Scientist: Which surface of the target does this nanobody cover? The target is a BolA family transcriptional regulator from a Marinimicrobia bacterium.

Its sequence is: MLDQIEKQIRANLDVSHFEIRDDSEMHSGHSGNSSGGGHFTALIVSADFHGLPLLKRHRLVYHALGDLMGGSIHAFSMKTLTPDEIDSD

The starting nanobody is: QVQLVETGGGLVQPGGSLRLSCTASGFDIEDYDLRWVRQAPGKGLEWLSGIDVLSRVITYADSVKGRFTISRDNAKNTLYLQMNSLQPDDTAVYFCAAEGLMMATPDGIYYRPNYWGQGTQVTVSS

Predicted starting complex, target first:
């Protein structure tokens, strides 16, 4: 699942760095989620975020996830940075 | 109850070192971006350093870069700030803060609550 998420995002954005953590176990105590679906936390570094406020960056990621959102992904927490932001002096 | 508590402040001579700790209770820091901020007497808040939820992005203000080191230990639910080469103008109340990531779902956007500590005094004086 984690590889599929990365592959989907890289197919739609110019990603210089990507990290993801599966948080589904942390949320397993909330309920018997009958439909299933994972909770994920990701760091996404992309030049495509240059000049965009956070909302537009999140919109790009949301669109890149496509059918995964609502299918395999129940919740997706994200941090969206440009390459310049990760290499801050 | 939910809180962040800073410890490790005190009086230190110029050139000295201190290690601040910030321990969370009532929530797990592993879902949060964490940062240190300070307020010198009569001044506004100054952002110092941040460490992201995955410990991959670590940033410093120019004023402390090379002297301060931020780290986190999720197993101990604690954020740290190692401060070296302290000078009198580092005198301030130091605060830790936790900022929850924005979470996307098919139905909308959720925000986690943000938390602040009460602060710990650091005084650098001869």
């Amino acid at each position: 699942m984690l590889d599929q998420i990365e592959k989907q995002i890289r197919a739609n954005l110019d990603v210089s760095h990507f990290e993801i953590r599966d948080d589904s176990e942390m949320h397993s105590g909330h309920s018997g989620n009958s439909s299933g679906g994972g909770h994920f936390t990701a760091l996404i570094v992309s030049a495509d975020f240059h000049g965009l406020p956070l909302l537009k960056r999140h919109r790009l990621v949301y669109h890149a996830l496509g059918d995964l959102m609502g299918g395999s992904i129940h919740a997706f927490s994200m941090k969206t940075l440009t390459p310049d932001e990760i290499d801050s002096d | 109850q939910v809180q962040l508590v800073e410890t490790g402040g005190g009086l230190v001579q110029p050139g000295g070192s201190l290690r601040l700790s910030c321990t969370a209770s009532g929530f797990d820091i592993e879902d949060y971006d964490l940062r240190w901020v300070r307020q010198a007497p009569g001044k506004g808040l100054e952002w110092l350093s941040g460490i992201d939820v995955l410990s991959r992005v670590i940033t410093y203000a120019d004023s402390v870069k090379g002297r301060f080191t931020i780290s986190r230990d999720n197993a101990k639910n604690t954020l740290y700030l190692q401060m070296n080469s302290l000078q009198p103008d580092d005198t301030a109340v130091y605060f830790c803060a936790a900022e929850g990531l924005m979470m996307a779902t098919p139905d909308g956007i959720y925000y986690r609550p943000n938390y602040w500590g009460q602060g710990t005094q650091v005084t650098v004086s001869s």

Colleague: The site spans a face of the target's beta sheet and the neighboring helices and loops. All structures and effects on binding here are computed, not measured, and reflect how a prediction judges the interface. Numbering runs sequentially along each chain, without an antibody scheme.

Scientist: What happens with glutamine in place of Val53, in the binder's CDR2?

Colleague: Predicted affinity falls. Neither the starting design nor this variant is placed reliably on the target, so no contacts explain the drop.

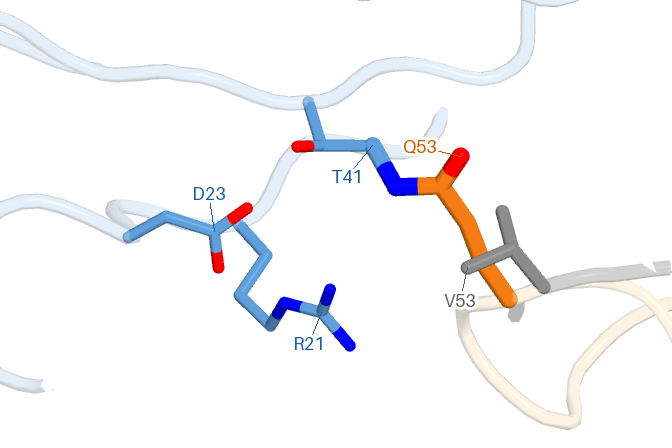
Glutamine (orange) in place of Val53 (gray), with target Arg21, Asp23 and Thr41 in blue. Dashes in these pictures mark polar contacts in a single prediction; the discussion ignores those that don't recur across predictions.

Scientist: And leucine in place of Val53?

Colleague: That also decreases predicted affinity. Leucine stays hydrophobic, but the binding geometry remains uncertain and the cause is unclear.

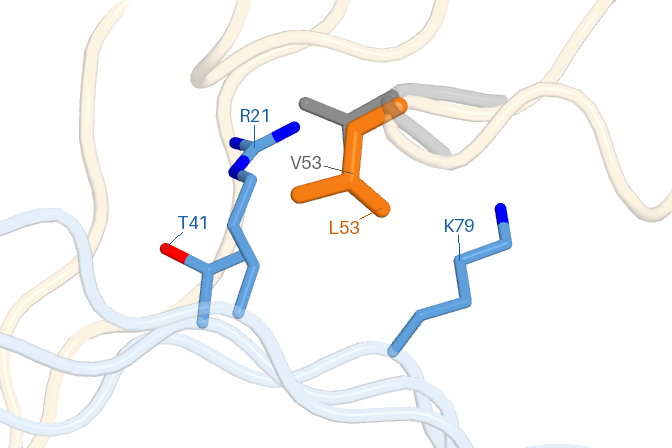
Leucine in place of Val53, with target Arg21, Thr41 and Lys79.

Scientist: What about glutamate in place of Asp52 and aspartate in place of Leu54, both in CDR2?

Colleague: Predicted affinity falls again. The loop gains negative charge and loses a hydrophobic side chain, though there is no dependable complex to interpret. The start remains the best design so far.

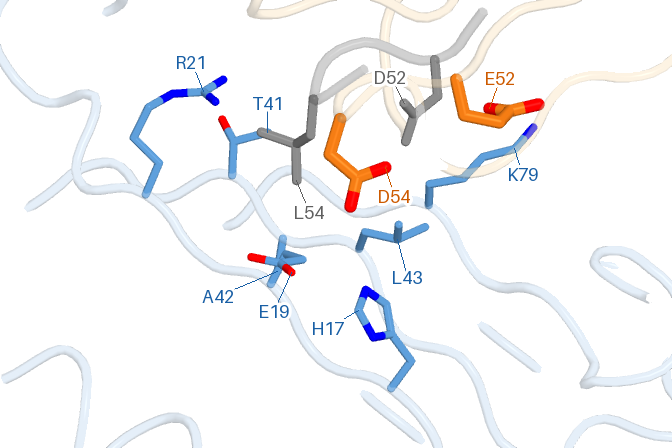
Glutamate in place of Asp52 and aspartate in place of Leu54, with target Glu19, Arg21, Leu43 and Lys79.

Scientist: How about lysine in place of Glu30 in CDR1, with tyrosine in place of Ala104 in CDR3?

Colleague: Predicted affinity rises sharply, and the binder now has a well-defined position. Its Tyr104 hydrogen-bonds to target His58, lies against target His58, Tyr62 and Met78, and pairs backbone to backbone with target Phe76. The ring plausibly fills space that alanine cannot. Binder Lys30 touches target Met26 and has a backbone hydrogen bond to target Arg21, despite their neighboring positive charges. The credit cannot be divided, and both substitutions carry forward.

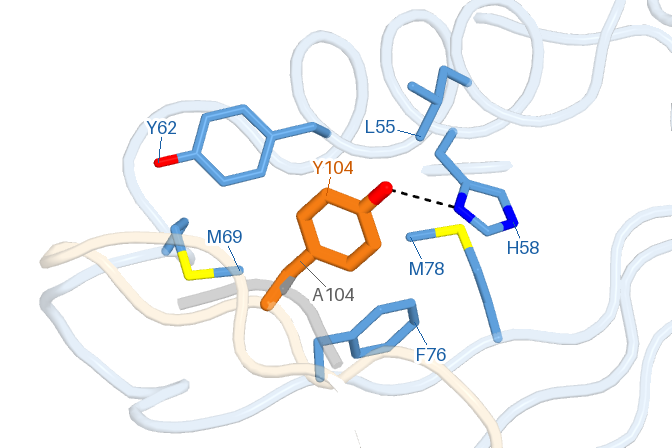
Tyrosine in place of Ala104, with target His58, Tyr62, Phe76 and Met78.

Scientist: From there, what about serine in place of Lys30 and isoleucine in place of Met103 in CDR3?

Colleague: The pair increases predicted affinity. Serine keeps the contacts with target Arg21 and Met26 while removing a likely charge repulsion. Methionine rests on target Ala75, whereas isoleucine only grazes target Ala75, Phe76 and Ser77. Binder Lys65 also gains a salt bridge to target Asp89. Charge relief is a reasonable explanation, though neither substitution is isolated. Both join the best design so far.

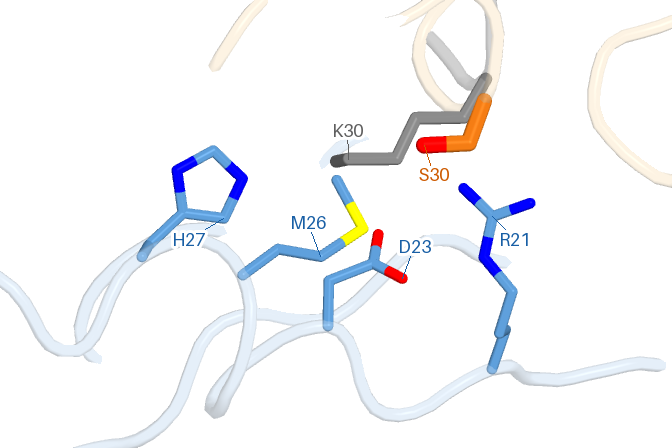
Serine in place of Lys30, with target Arg21, Asp23, Met26 and His27.

Scientist: What comes of histidine in place of Leu54, with asparagine in place of Pro106 in CDR3?

Colleague: Predicted affinity falls steeply, and the binder's placement becomes uncertain. Its Leu54 normally nestles among target Glu19, Arg21, Ala42 and Leu43, while its Pro106 meets the target loop at Met69 and Gly70. More polar side chains may suit this packing poorly, but either could be responsible.

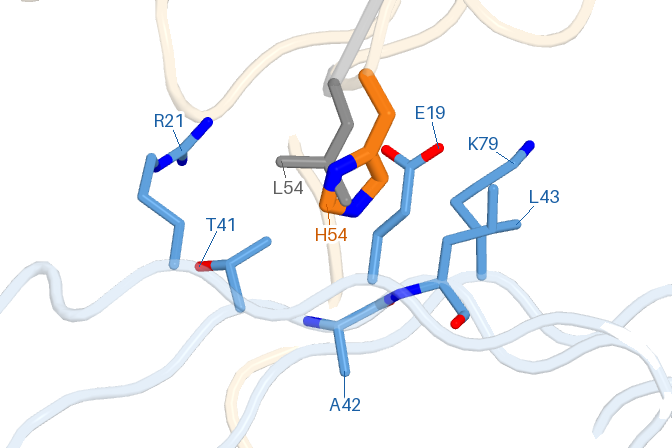
Histidine in place of Leu54, with target Glu19, Arg21, Ala42 and Leu43.

Scientist: And glutamine in place of Asp33 in CDR1, with isoleucine in place of Tyr104?

Colleague: There is a large decrease in predicted affinity, with no reliable complex. Neutral glutamine cannot reproduce the aspartate's salt bridge to target Lys79, and isoleucine lacks the ring and hydroxyl that tyrosine presents to the target helix. Both losses may contribute.

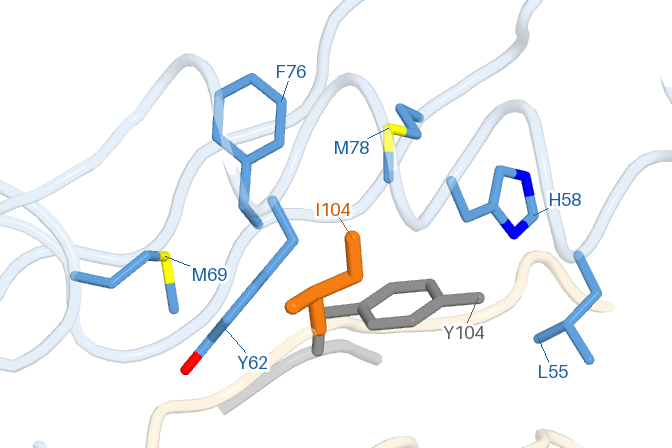
Isoleucine in place of Tyr104, with target His58, Tyr62, Phe76 and Met78.

Scientist: Within CDR3, what about valine in place of Leu101 and serine in place of Thr105?

Colleague: Predicted affinity falls a long way, and no clear binding arrangement survives. The leucine lies along target Ser77, Met78 and Lys79. The threonine touches target Ala75 and has a backbone hydrogen bond to target Tyr62. Each substitution removes just one carbon, which suggests a close fit at one or both positions.

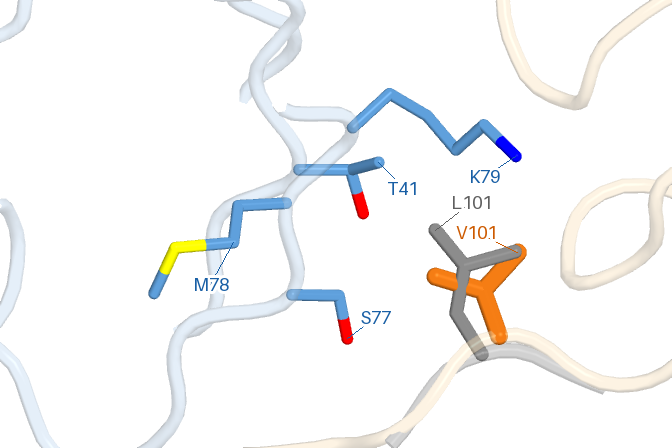
Valine in place of Leu101, with target Ser77, Met78 and Lys79.

Scientist: How does glutamine in place of Val53 fare in the best design so far?

Colleague: It greatly decreases predicted affinity and leaves the docking uncertain. Valine here sits against target Thr41, with a backbone hydrogen bond to target Arg21. A longer, polar side chain may not fit so close to the sheet.

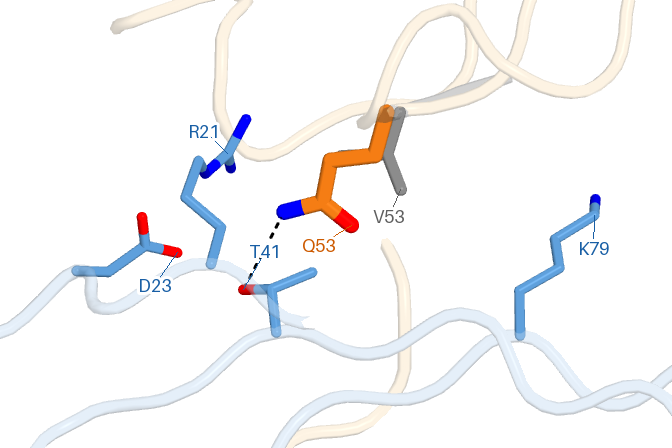
Glutamine in place of Val53, with target Arg21, Asp23, Thr41 and Lys79.

Scientist: What about isoleucine in place of Pro106?

Colleague: Predicted affinity is essentially unchanged, and proline stays. Isoleucine keeps contact with target Gly70 but not Met69, and binder Thr105 loses its backbone hydrogen bond to target Tyr62. Those interactions appear dispensable here.

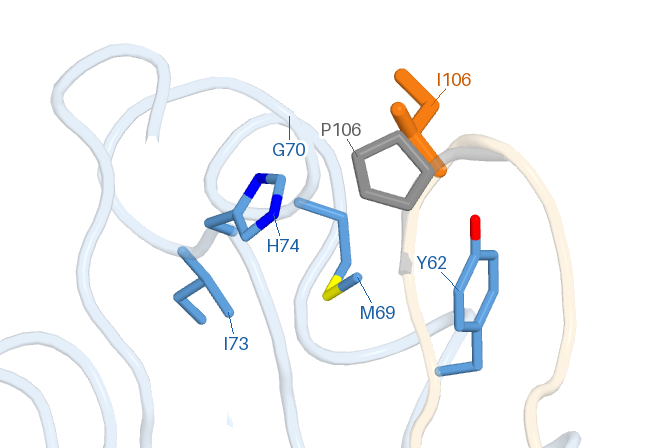
Isoleucine in place of Pro106, with target Tyr62, Met69 and Gly70.

Scientist: And tyrosine in place of Leu101?

Colleague: Predicted affinity falls sharply, and the binder has no trustworthy position. The space leucine occupies over target Ser77, Met78 and Lys79 may be unable to take a bulky, rigid ring.

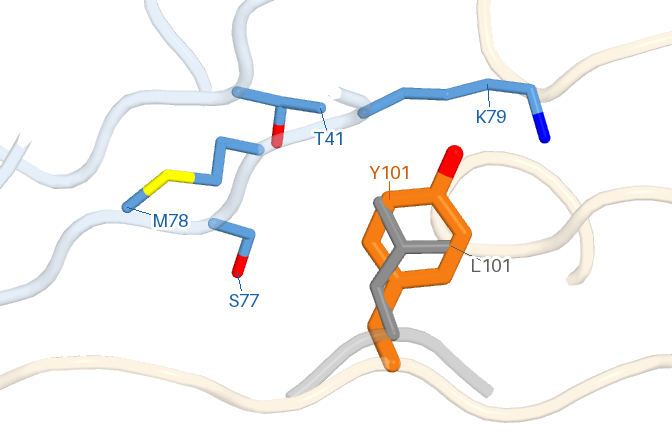
Tyrosine in place of Leu101, with target Ser77, Met78 and Lys79.

Scientist: What does glutamate in place of Asp33 do?

Colleague: It decreases predicted affinity. The packing and salt bridge with target Lys79 persist, but binder Leu101 loses touch with that lysine. The salt bridge from binder Lys65 to target Asp89 goes too, as does the bond from binder Thr105 to target Tyr62. The extra length may preserve the charge pair while shifting its surroundings.

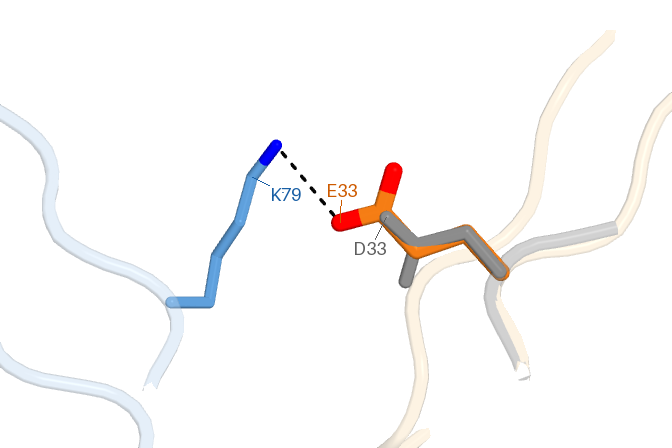
Glutamate in place of Asp33, with target Lys79.

Scientist: How about valine in place of Arg56, in CDR2?

Colleague: Predicted affinity rises. Both side chains lie against target Glu19 and Leu43, but only arginine forms a salt bridge with that glutamate. The contacts alone don't explain the gain. Perhaps valine supplies the packing without the cost of immobilizing and partly desolvating a long, charged side chain. This becomes the best design so far.

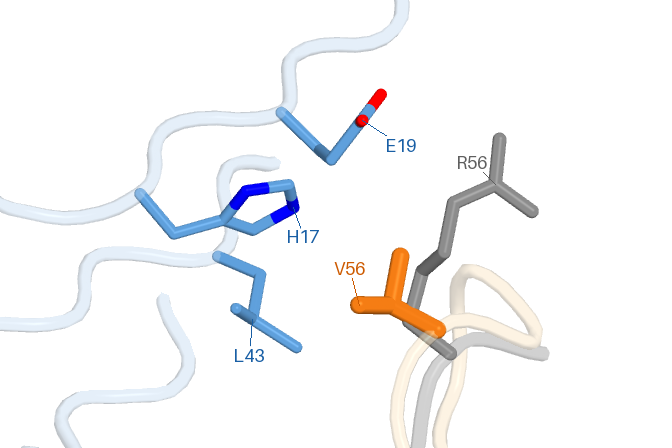
Valine in place of Arg56, with target His17, Glu19 and Leu43.

Scientist: What happens with glutamate in place of Tyr104?

Colleague: Predicted affinity decreases greatly. Glutamate retains the hydrogen bonds to target His58 and Phe76 and rests against target Phe76 and Met78, while binder Met102 gains contact with the target's Leu54. Missing is the packing against target His58 and Tyr62. That suggests the aromatic ring matters beyond the hydrogen bonds, and partly burying a charge may add a penalty.

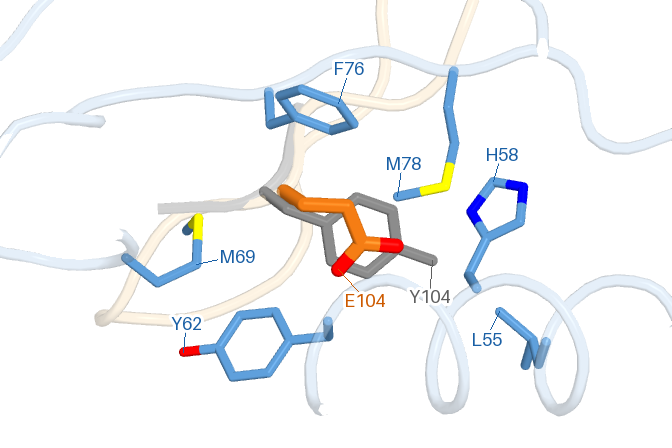
Glutamate in place of Tyr104, with target His58, Tyr62, Phe76 and Met78.

Scientist: And threonine in place of Met102 with glutamine in place of Ile103, both in CDR3?

Colleague: Predicted affinity falls. Methionine reaches target Leu55 and has a backbone hydrogen bond to target Ser77, whereas threonine only skims the target strand from Phe76 to Met78. Glutamine meets target Ala75 more fully than isoleucine does, but binder Leu101 loses contact with target Lys79. Losing methionine's reach is a plausible cause, though it is not isolated.

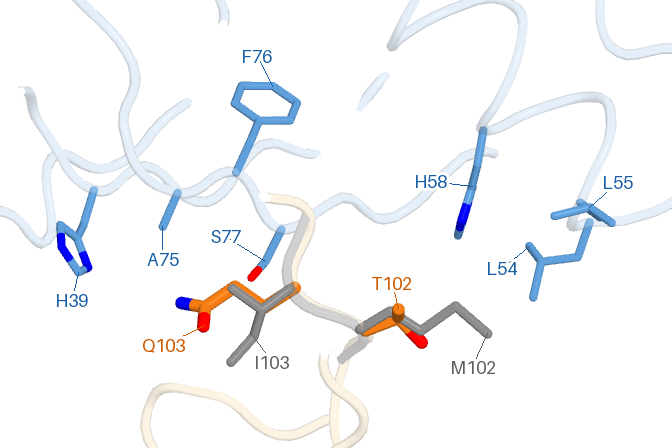
Threonine in place of Met102 and glutamine in place of Ile103, with target Leu55, Ala75, Phe76 and Ser77.

Scientist: What about aspartate in place of Leu101?

Colleague: A large fall in predicted affinity follows. Where leucine covers target Ser77 through Lys79, aspartate just brushes target Met78. Binder Asp33 loses its packing against target Lys79, and binder Arg112 its hydrogen bond to target Ser77. New contacts from binder Met102 and Ile103 to target Leu54 and Ala75, respectively, don't compensate. Alongside the tyrosine result, this points to a need for leucine's size and nonpolar character.

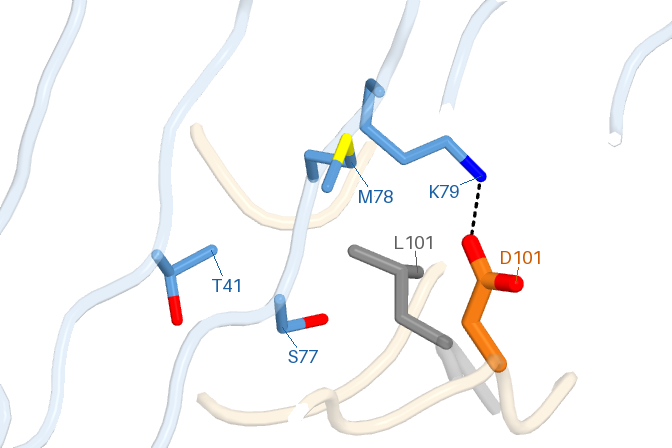
Aspartate in place of Leu101, with target Ser77, Met78 and Lys79.

Scientist: How about glutamate in place of Asp28 in CDR1, with proline in place of the binder's Leu54?

Colleague: Predicted affinity decreases steeply, and the complex is no longer well defined. The aspartate only grazes target Met26, while the leucine spreads across target Glu19, Arg21, Thr41, Ala42 and Leu43. Proline is the likelier cause, since it shortens that reach and constrains the backbone, but the pair cannot settle it.

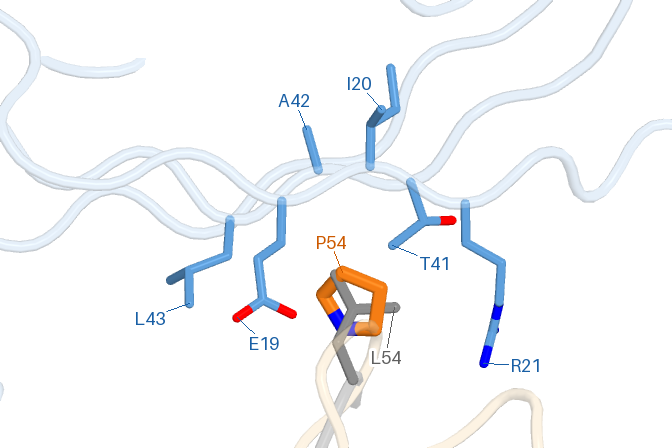
Proline in place of Leu54, with target Glu19, Arg21, Thr41, Ala42 and Leu43.

Scientist: And tyrosine in place of both Asp52 and Val53?

Colleague: Predicted affinity falls heavily, with no convincing placement. The aspartate lightly touches target Leu43 and Lys79, and the valine sits against target Thr41 with a backbone bond to target Arg21. Two large rings may crowd CDR2 away from the sheet.

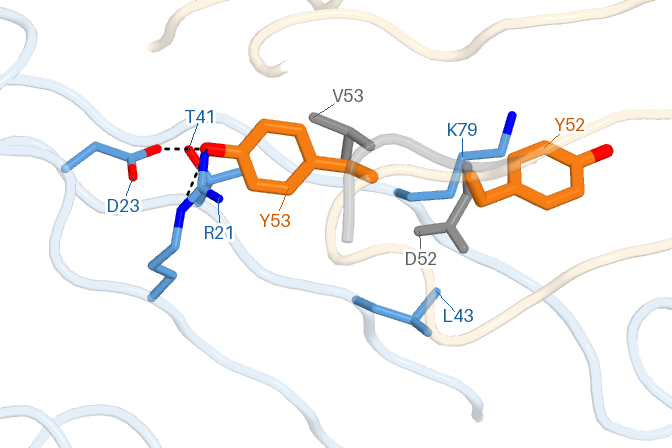
Tyrosines in place of Asp52 and Val53, with target Arg21, Thr41, Leu43 and Lys79.

Scientist: Which design ranks highest overall?

Colleague: The one with serine in place of Glu30, valine in place of Arg56, isoleucine in place of Met103 and tyrosine in place of Ala104. Its predicted affinity is far above the start's, and its interface is confidently modelled.

Its sequence is: QVQLVETGGGLVQPGGSLRLSCTASGFDISDYDLRWVRQAPGKGLEWLSGIDVLSVVITYADSVKGRFTISRDNAKNTLYLQMNSLQPDDTAVYFCAAEGLMIYTPDGIYYRPNYWGQGTQVTVSS

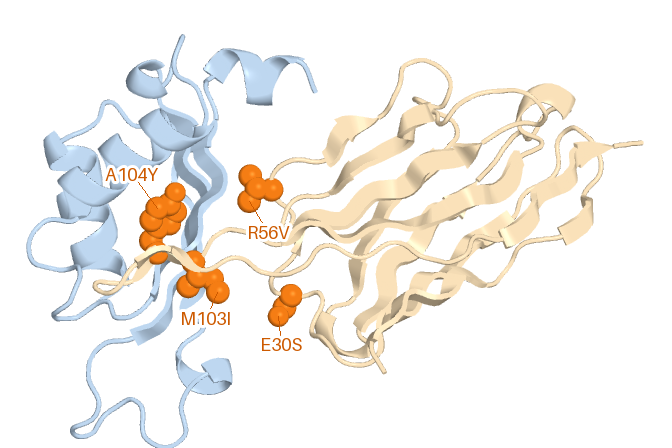
The whole complex, with the target pale blue, the binder pale orange and side chains that differ from the start as orange spheres.

Scientist: So what does this target want from a binder?

Colleague: In CDR3, the predictions favor tyrosine at 104 against target His58, Tyr62 and Met78, and leucine at 101 along target Ser77 to Lys79. Methionine at 102 may help by reaching target Leu55, while 106 accepts proline or isoleucine. In CDR2, they favor modest nonpolar side chains over the sheet: valine at 53 and 56 and, judging from paired substitutions only, leucine at 54. In CDR1, they favor a short acid at 33 for target Lys79, and probably a small neutral residue at 30 beside target Arg21.

They argue against longer side chains at binder positions 33 and 53, acids at 101 and 104, and a bulky ring at 101. They also discourage keeping arginine at 56 just for its salt bridge, since this surface appears to reward a close fit more than an extra charge pair.